Q: The target is a bacterial formyltransferase family protein: MNTADPSRAIGASVLFAGLSDCPLIPWLREEGARVVQTEQRISKSDVVEGRFDFLVSYRYRHIVRREVLEEFPSRAVNLHASLLPWNRGADSNFWSFVDGTPKGVTLHYMDEGLDTGDIIAQRELHFDSERETLSSSYGKLQRTLMELFKENWHAVRRGTASRRRQPSGGSYHRTVDRRRLDYLLTQGWDTPVSVLEAYGVDRRN

The starting binder is a nanobody, numbered sequentially: DVQLQASGGGSVQAGGSLRLSCVASQNIFGFYNLGWYRQVPGSQRERVALILFGEKIYAGSVEGRFTISRDNAKNSIYLQMNNLKPEDSAVYYCRAGKDDSYWGQGTQVTVSS

The predicted pose of the binder on its target:
Amino acid sequence: MNTADPSRAIGASVLFAGLSDCPLIPWLREEGARVVQTEQRISKSDVVEGRFDFLVSYRYRHIVRREVLEEFPSRAVNLHASLLPWNRGADSNFWSFVDGTPKGVTLHYMDEGLDTGDIIAQRELHFDSERETLSSSYGKLQRTLMELFKENWHAVRRGTASRRRQPSGGSYHRTVDRRRLDYLLTQGWDTPVSVLEAYGVDRRN
Amino acid sequence: DVQLQASGGGSVQAGGSLRLSCVASQNIFGFYNLGWYRQVPGSQRERVALILFGEKIYAGSVEGRFTISRDNAKNSIYLQMNNLKPEDSAVYYCRAGKDDSYWGQGTQVTVSS
């Protein structure tokens, strides 16, 4: 993939780790890629036998093991709905409002850590908290993340994408951390984000 | 300890069809990658067809002519081979694999011009 071989870039074979309804799947196919989608745990034998050139991960629920990542040098990327290093892990949108962090989306290379790999590209977003719910803000993050991926895919495919070390610090949460605050979700995902912000301000004070 | 039994090979003239079957000793669905491979003497086994994460993947030389399928109730996978060519002649092996690989004993397919 680090070569200038156009035949390798054209007709790339992509393993998409994530949900089957992601609009990037048909988009990648329109761009000439052969795409296989899974939510299952991925093994080394899966990637060797399937002869995949790239791993693209979005909302994938399993850790990708080192032996799998080694099959994709500079060719395994993850889409994350936060401005990394803020809000690694679960429920990033929820925590961005509770903790009052910068908000945005990140495309990054995968490493063995959870949302810790080198950054390819980012885009910061700003929300009017008086007009947003968790679902509406997440929808905007998702659309921006899809755009960011599309803008960078050909550079990733050709091995010319930007790469910078992810800064240290930021924040991290597990699913269990959000579950302790489920009582704030009085309208589920339609809960106004201002509720979460108010809780966060009160907790910090 | 999955045991696989392949059958359905035989001789056929070019342009003909065969259907290979592979019966497993236990439930092979939902966990294993299921496939058909072939080998001519002196060569390595080559992947012909594979079901991986529910998707069907074919070697370019057989795409459009061969179809892999499965029947969960019968613990079986199949390879429907249409428009056979002499270069399709080989021993065909079924496989169930993930980290471990289990292979059938093979079934000979011979396509005469």

A: All structures and outcomes here are computed predictions, not measurements.

Q: What does F31I+K98E do to the binder?

A: In CDR1, Phe31 has no stable partner. In CDR3, Lys98 forms a salt bridge with target Asp46 and a backbone hydrogen bond to target Ser45. The pair is predicted to be advantageous and gives the new working design. Glu98 loses the bridge, but its backbone bonds to target Ser43 and Ser45, while binder Asp99 pairs with target Arg65. Ile31 finds no partner. The added contacts may help, though neither swap can be credited alone.

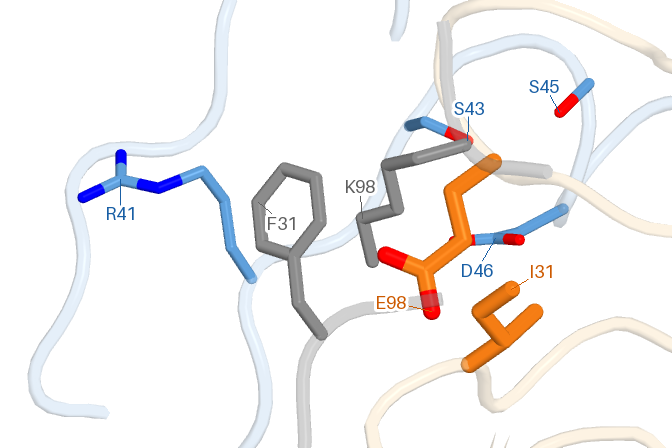
F31I+K98E, with old side chains in gray, new ones in orange, and target Arg41, Ser43, Ser45 and Asp46 in blue. Only one of the repeated predictions is pictured each time, with dashes for its possible hydrogen bonds; some don't hold up in repeat predictions, and the text doesn't count them.

Q: What about F53D, in CDR2?

A: Phe53 lies against target Leu15, Val36, Thr38, Gln40 and Asp46. This swap is predicted to be severely damaging and is dropped. No reliable binding arrangement emerges, probably because aspartate gives up the ring's broad packing and brings negative charge near target Asp46.

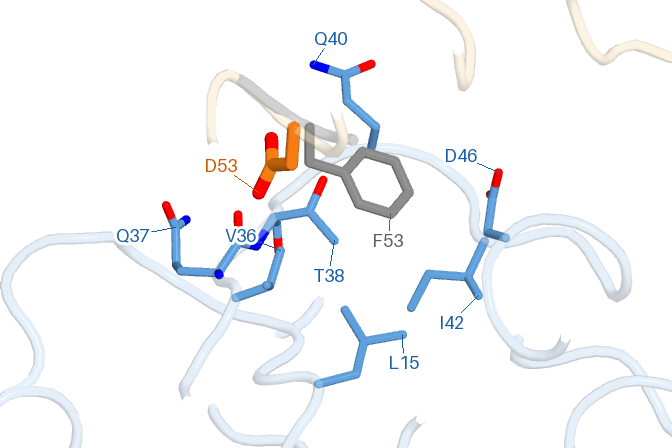
F53D overlaid on the earlier pose, with target Leu15, Val36, Thr38 and Asp46.

Q: How does N33M+L52K fare?

A: Asn33 in CDR1 hydrogen-bonds to target Asp46, and Leu52 in CDR2 rests against target Asp46 and Phe52. The step is predicted to be highly damaging, leaving the binder's placement uncertain. Methionine cannot replace that hydrogen bond and lysine puts charge at a nonpolar contact, so either could be responsible.

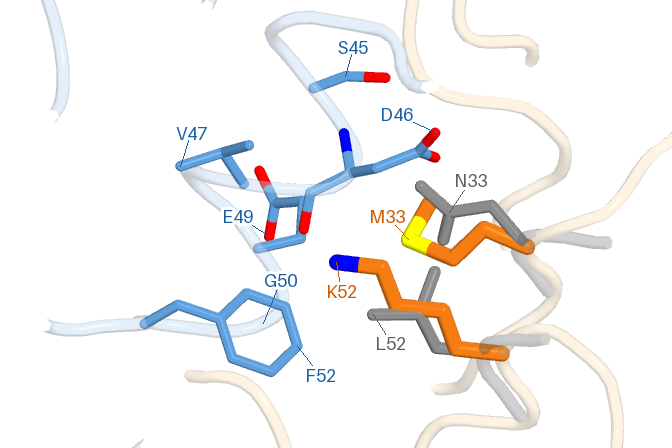
N33M+L52K overlaid on the earlier pose, with target Asp46, Glu49 and Phe52.

Q: And N33E+E55Y?

A: Asn33 bonds to target Asp46, while Glu55 in CDR2 leans on target Val36. Together the swaps are predicted to be very damaging, and no dependable complex appears. Glu33 might repel target Asp46, but the bulky tyrosine could also contribute.

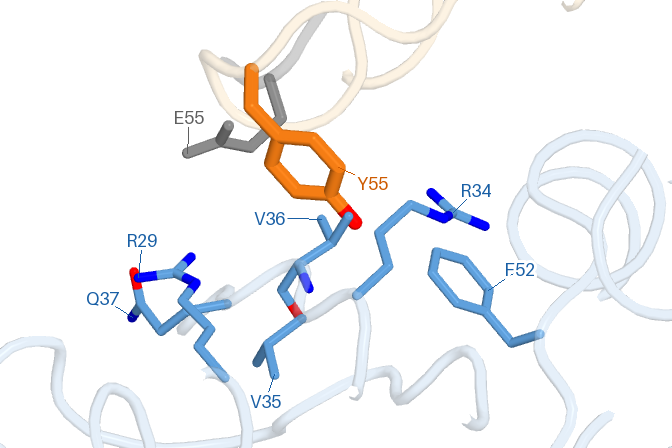
E55Y overlaid on the earlier pose, with target Arg34, Val36 and Phe52.

Q: What happens with I57F+G97S?

A: Ile57 in CDR2 grazes target Arg34, and Gly97 in CDR3 just reaches target Ser45. The prediction is a strongly damaging step, with no trustworthy placement. Such light contacts do not explain it.

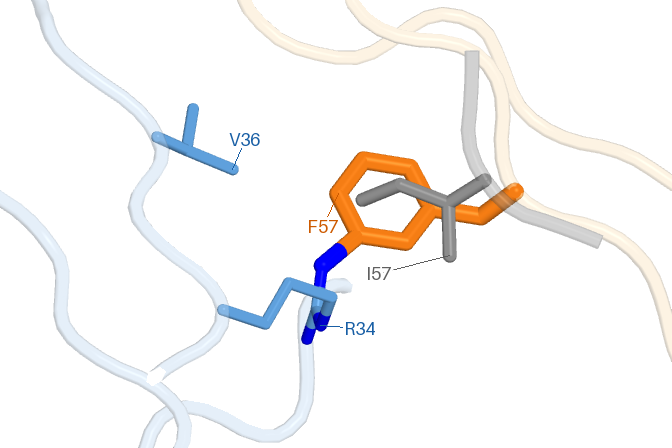
I57F with target Arg34 and Val36.

Q: What about G97L+D100P, both in CDR3?

A: Gly97 only brushes target Ser45, and Asp100 has no lasting contact. This combination is predicted to be advantageous and joins the working design. Leu97 settles against target Ser45 and Glu49, plausibly filling space that glycine leaves empty. Pro100 has no steady partner but might stiffen the loop; their contributions cannot be separated.

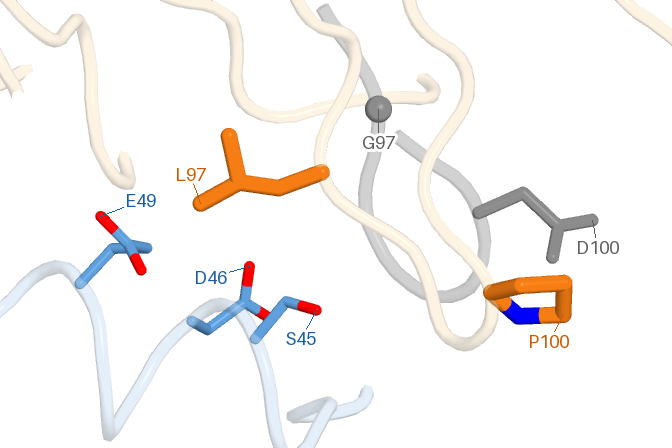
G97L+D100P with target Ser45, Asp46 and Glu49.

Q: E98K restores the original lysine. What follows?

A: Glu98 now holds target Ser45 through a backbone hydrogen bond. The reversal is predicted to be advantageous and is carried forward. Lys98 keeps that bond, and binder framework residue Arg47 gains a salt bridge with target Glu49. Positive charge may suit this acidic patch, although the lysine forms no bridge itself.

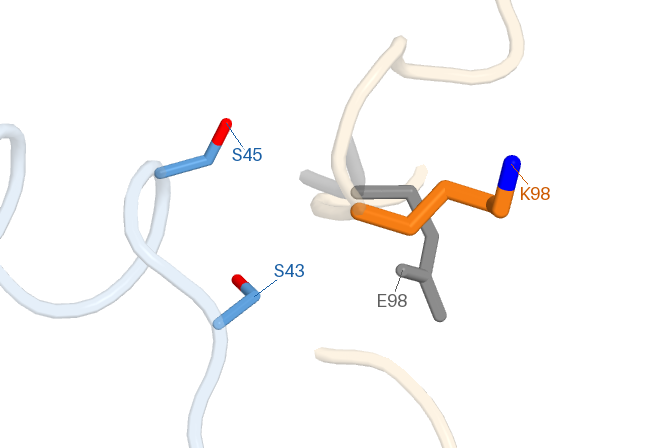
E98K with target Ser43 and Ser45.

Q: How about L97K+K98T?

A: Leu97 now covers target Ser45, Asp46 and Glu49, and Lys98 has its backbone bond. Replacing both is predicted to be severely damaging. Lys97 bonds to target Ser43 and pairs with target Asp46, but Thr98 has no steady contact. Binder Tyr37 loses its packing and Arg47 its bridge with target Glu49, while binder Arg95 loses a bond to target Ser45. The new salt bridge apparently cannot repay those losses.

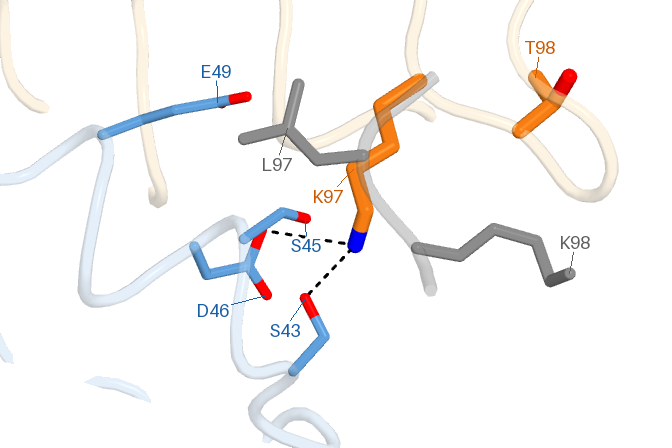
L97K+K98T with target Ser43, Ser45, Asp46 and Glu49.

Q: What does L52G do?

A: Binder Leu52 sits against target Asp46 and Phe52. Removing its side chain is predicted to be highly damaging, and the binder cannot be placed reliably. Glycine probably leaves a cavity and may loosen CDR2.

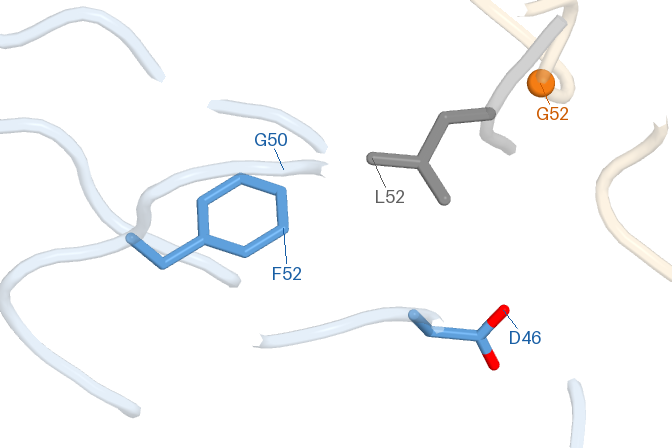
L52G overlaid on the earlier pose, with target Asp46, Gly50 and Phe52.

Q: And Y32E+L50E?

A: Tyr32 in CDR1 skims target Gln40, and Leu50 in CDR2 presses on target Glu49. This step is predicted to be very damaging. The binder sits differently, with Glu32 grazing target Arg143 and Glu50 lacking a partner. Two added negative charges may drive it from the acidic patch.

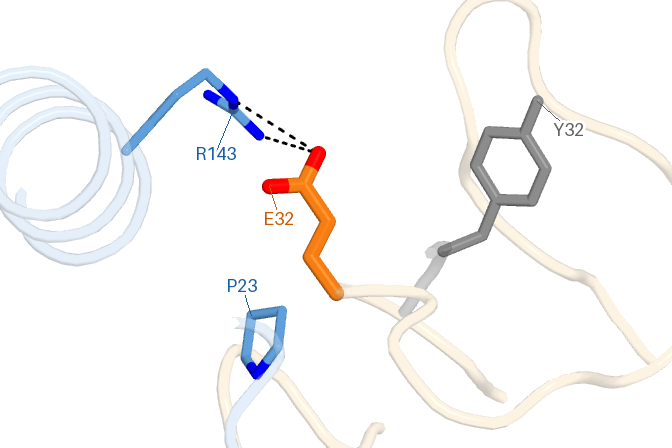
Y32E, with the old binder overlaid on the new pose, beside target Pro23 and Arg143.

Q: What comes of I57V+L97F?

A: Ile57 now lightly touches target Glu49 and Gly50, while Leu97 spans target Ser45, Asp46 and Glu49. A strongly damaging effect is predicted. Val57 just reaches target Arg34, and Phe97 misses target Asp46. Despite some new contacts, binder Arg47, Arg95 and Asp99 lose polar links to target Glu49, Ser45 and Lys44, respectively. The ring may disturb its neighbors, though valine could share the blame.

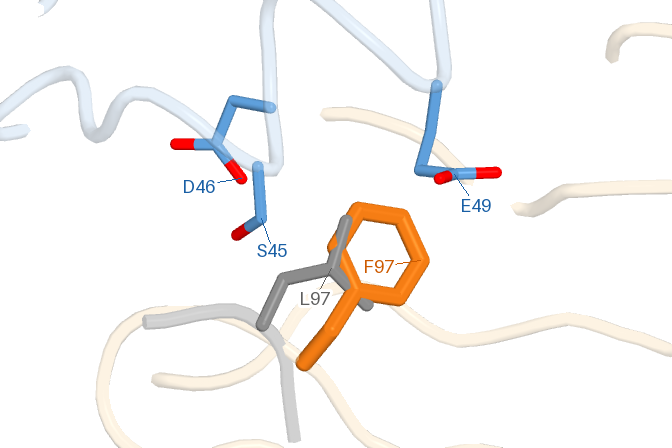
L97F with target Ser45, Asp46 and Glu49.

Q: What about L52F+I57H?

A: Leu52 meets target Asp46 and Phe52, and Ile57 brushes target Glu49 and Gly50. The pair is predicted to be severely damaging, without a credible docked arrangement. A ring may not fit leucine's space, but histidine's part is unresolved.

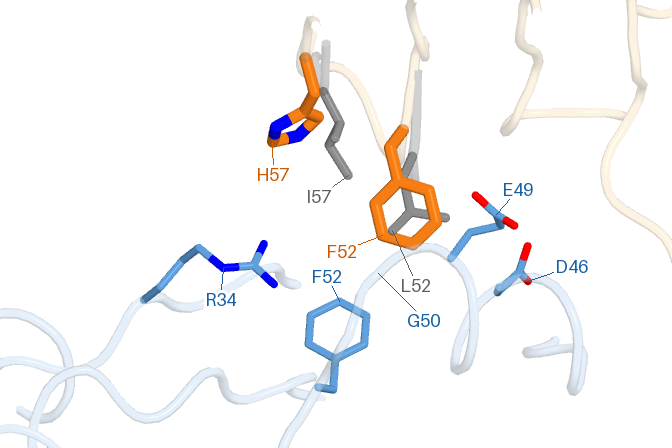
L52F+I57H with target Arg34, Asp46, Glu49, Gly50 and Phe52.

Q: How does G30M, in CDR1, compare?

A: Gly30 makes glancing contact with target Gln40. The swap is predicted to be tolerated but essentially neutral, so the working design keeps glycine. Met30 has no stable partner, which may explain the indifference, even though binder Leu97 and Ser101 gain hydrogen bonds to target Ser43 and Ser45, respectively.

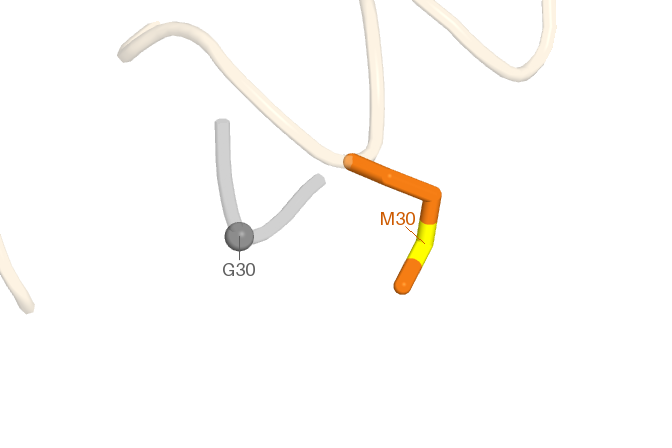
G30M, with the old binder overlaid on the new pose and no target residue near enough to draw.

Q: And L50P?

A: Leu50 rests on target Glu49. Proline here is predicted to be damaging. It hardly reaches that glutamate, and binder Leu52 shifts its packing from target Asp46 to Glu49, while CDR3 rearranges its hydrogen bonds. Leucine's longer reach probably matters, and proline may also strain the backbone.

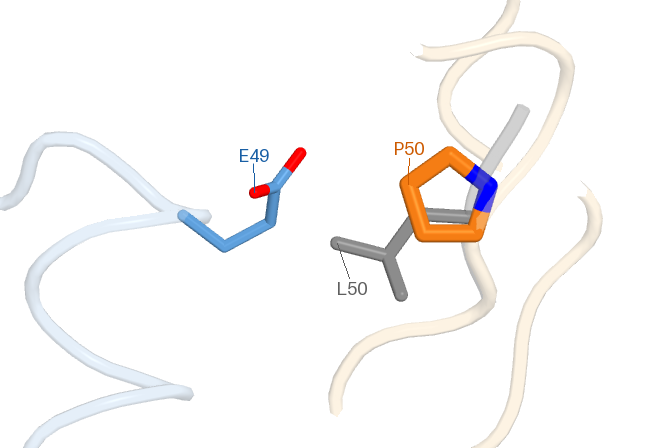
L50P with target Glu49.

Q: What does F53H do?

A: Phe53 covers target Leu15, Val36, Thr38, Gln40 and Asp46. Histidine is predicted to be highly damaging. It stays against target Val36 and Thr38 and hydrogen-bonds to target Thr38 and Gln40, but loses target Leu15 and Asp46. Together with F53D, this suggests that broad hydrophobic coverage matters more here than polar bonds.

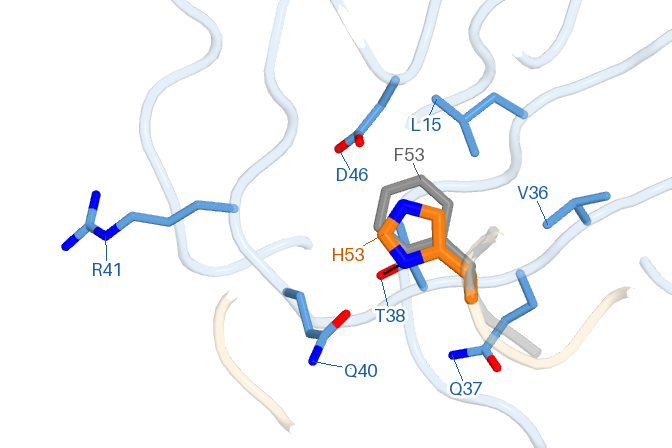
F53H with target Leu15, Val36, Thr38, Gln40 and Asp46.

Q: What about L97F alone?

A: Leu97 lies across target Ser45, Asp46 and Glu49. The swap is predicted to be damaging, though less so than with I57V. Phe97 again misses target Asp46, and binder Arg47, Arg95 and Asp99 lose the same polar links. The ring alone thus seems enough to unsettle that network, with I57V likely adding to the earlier harm.

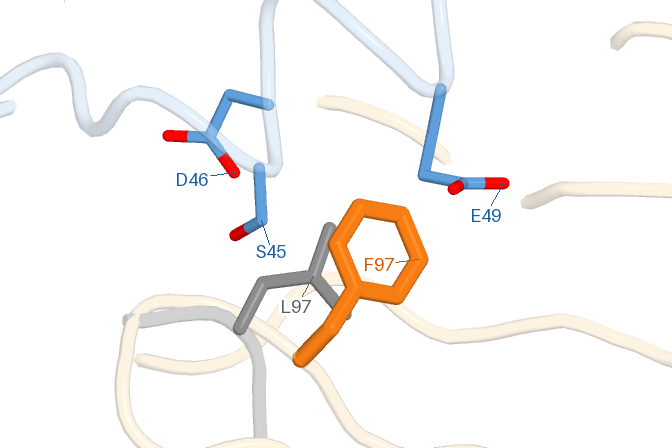
L97F with target Ser45, Asp46 and Glu49.

Q: Which design is best overall?

A: The working design carrying F31I+G97L+D100P, with Lys98 restored. Together these swaps are predicted to be strongly advantageous over the start, and the interface is modelled with confidence.

Its sequence is: DVQLQASGGGSVQAGGSLRLSCVASQNIFGIYNLGWYRQVPGSQRERVALILFGEKIYAGSVEGRFTISRDNAKNSIYLQMNNLKPEDSAVYYCRALKDPSYWGQGTQVTVSS

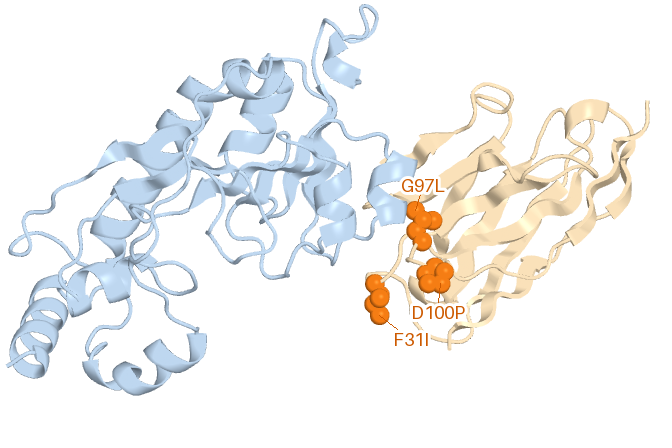
The final complex, with the target pale blue, the binder pale orange, and the F31I+G97L+D100P side chains as orange spheres.

Q: What does this target want from a binder?

A: The predictions favor well-fitted hydrophobic side chains: Phe53 over target Leu15, Val36 and Thr38, and leucines at binder positions 50, 52 and 97 along the target helix bearing Ser45, Asp46 and Glu49.

Around them, the favored design keeps polar partners. Binder Asn33 bonds to target Asp46; binder Tyr37, Arg47 and Arg95 engage target Glu49; and binder Lys98 and Asp99 hold target Ser45. With Leu97 and Pro100 present, lysine is preferred to glutamate at binder position 98.

On the binder, the predictions disfavor polar replacements at 53, glycine at 52, proline at 50 and phenylalanine at 97. Paired swaps also caution against adding acidic side chains facing the helix, or gaining one salt bridge at the expense of the surrounding contacts.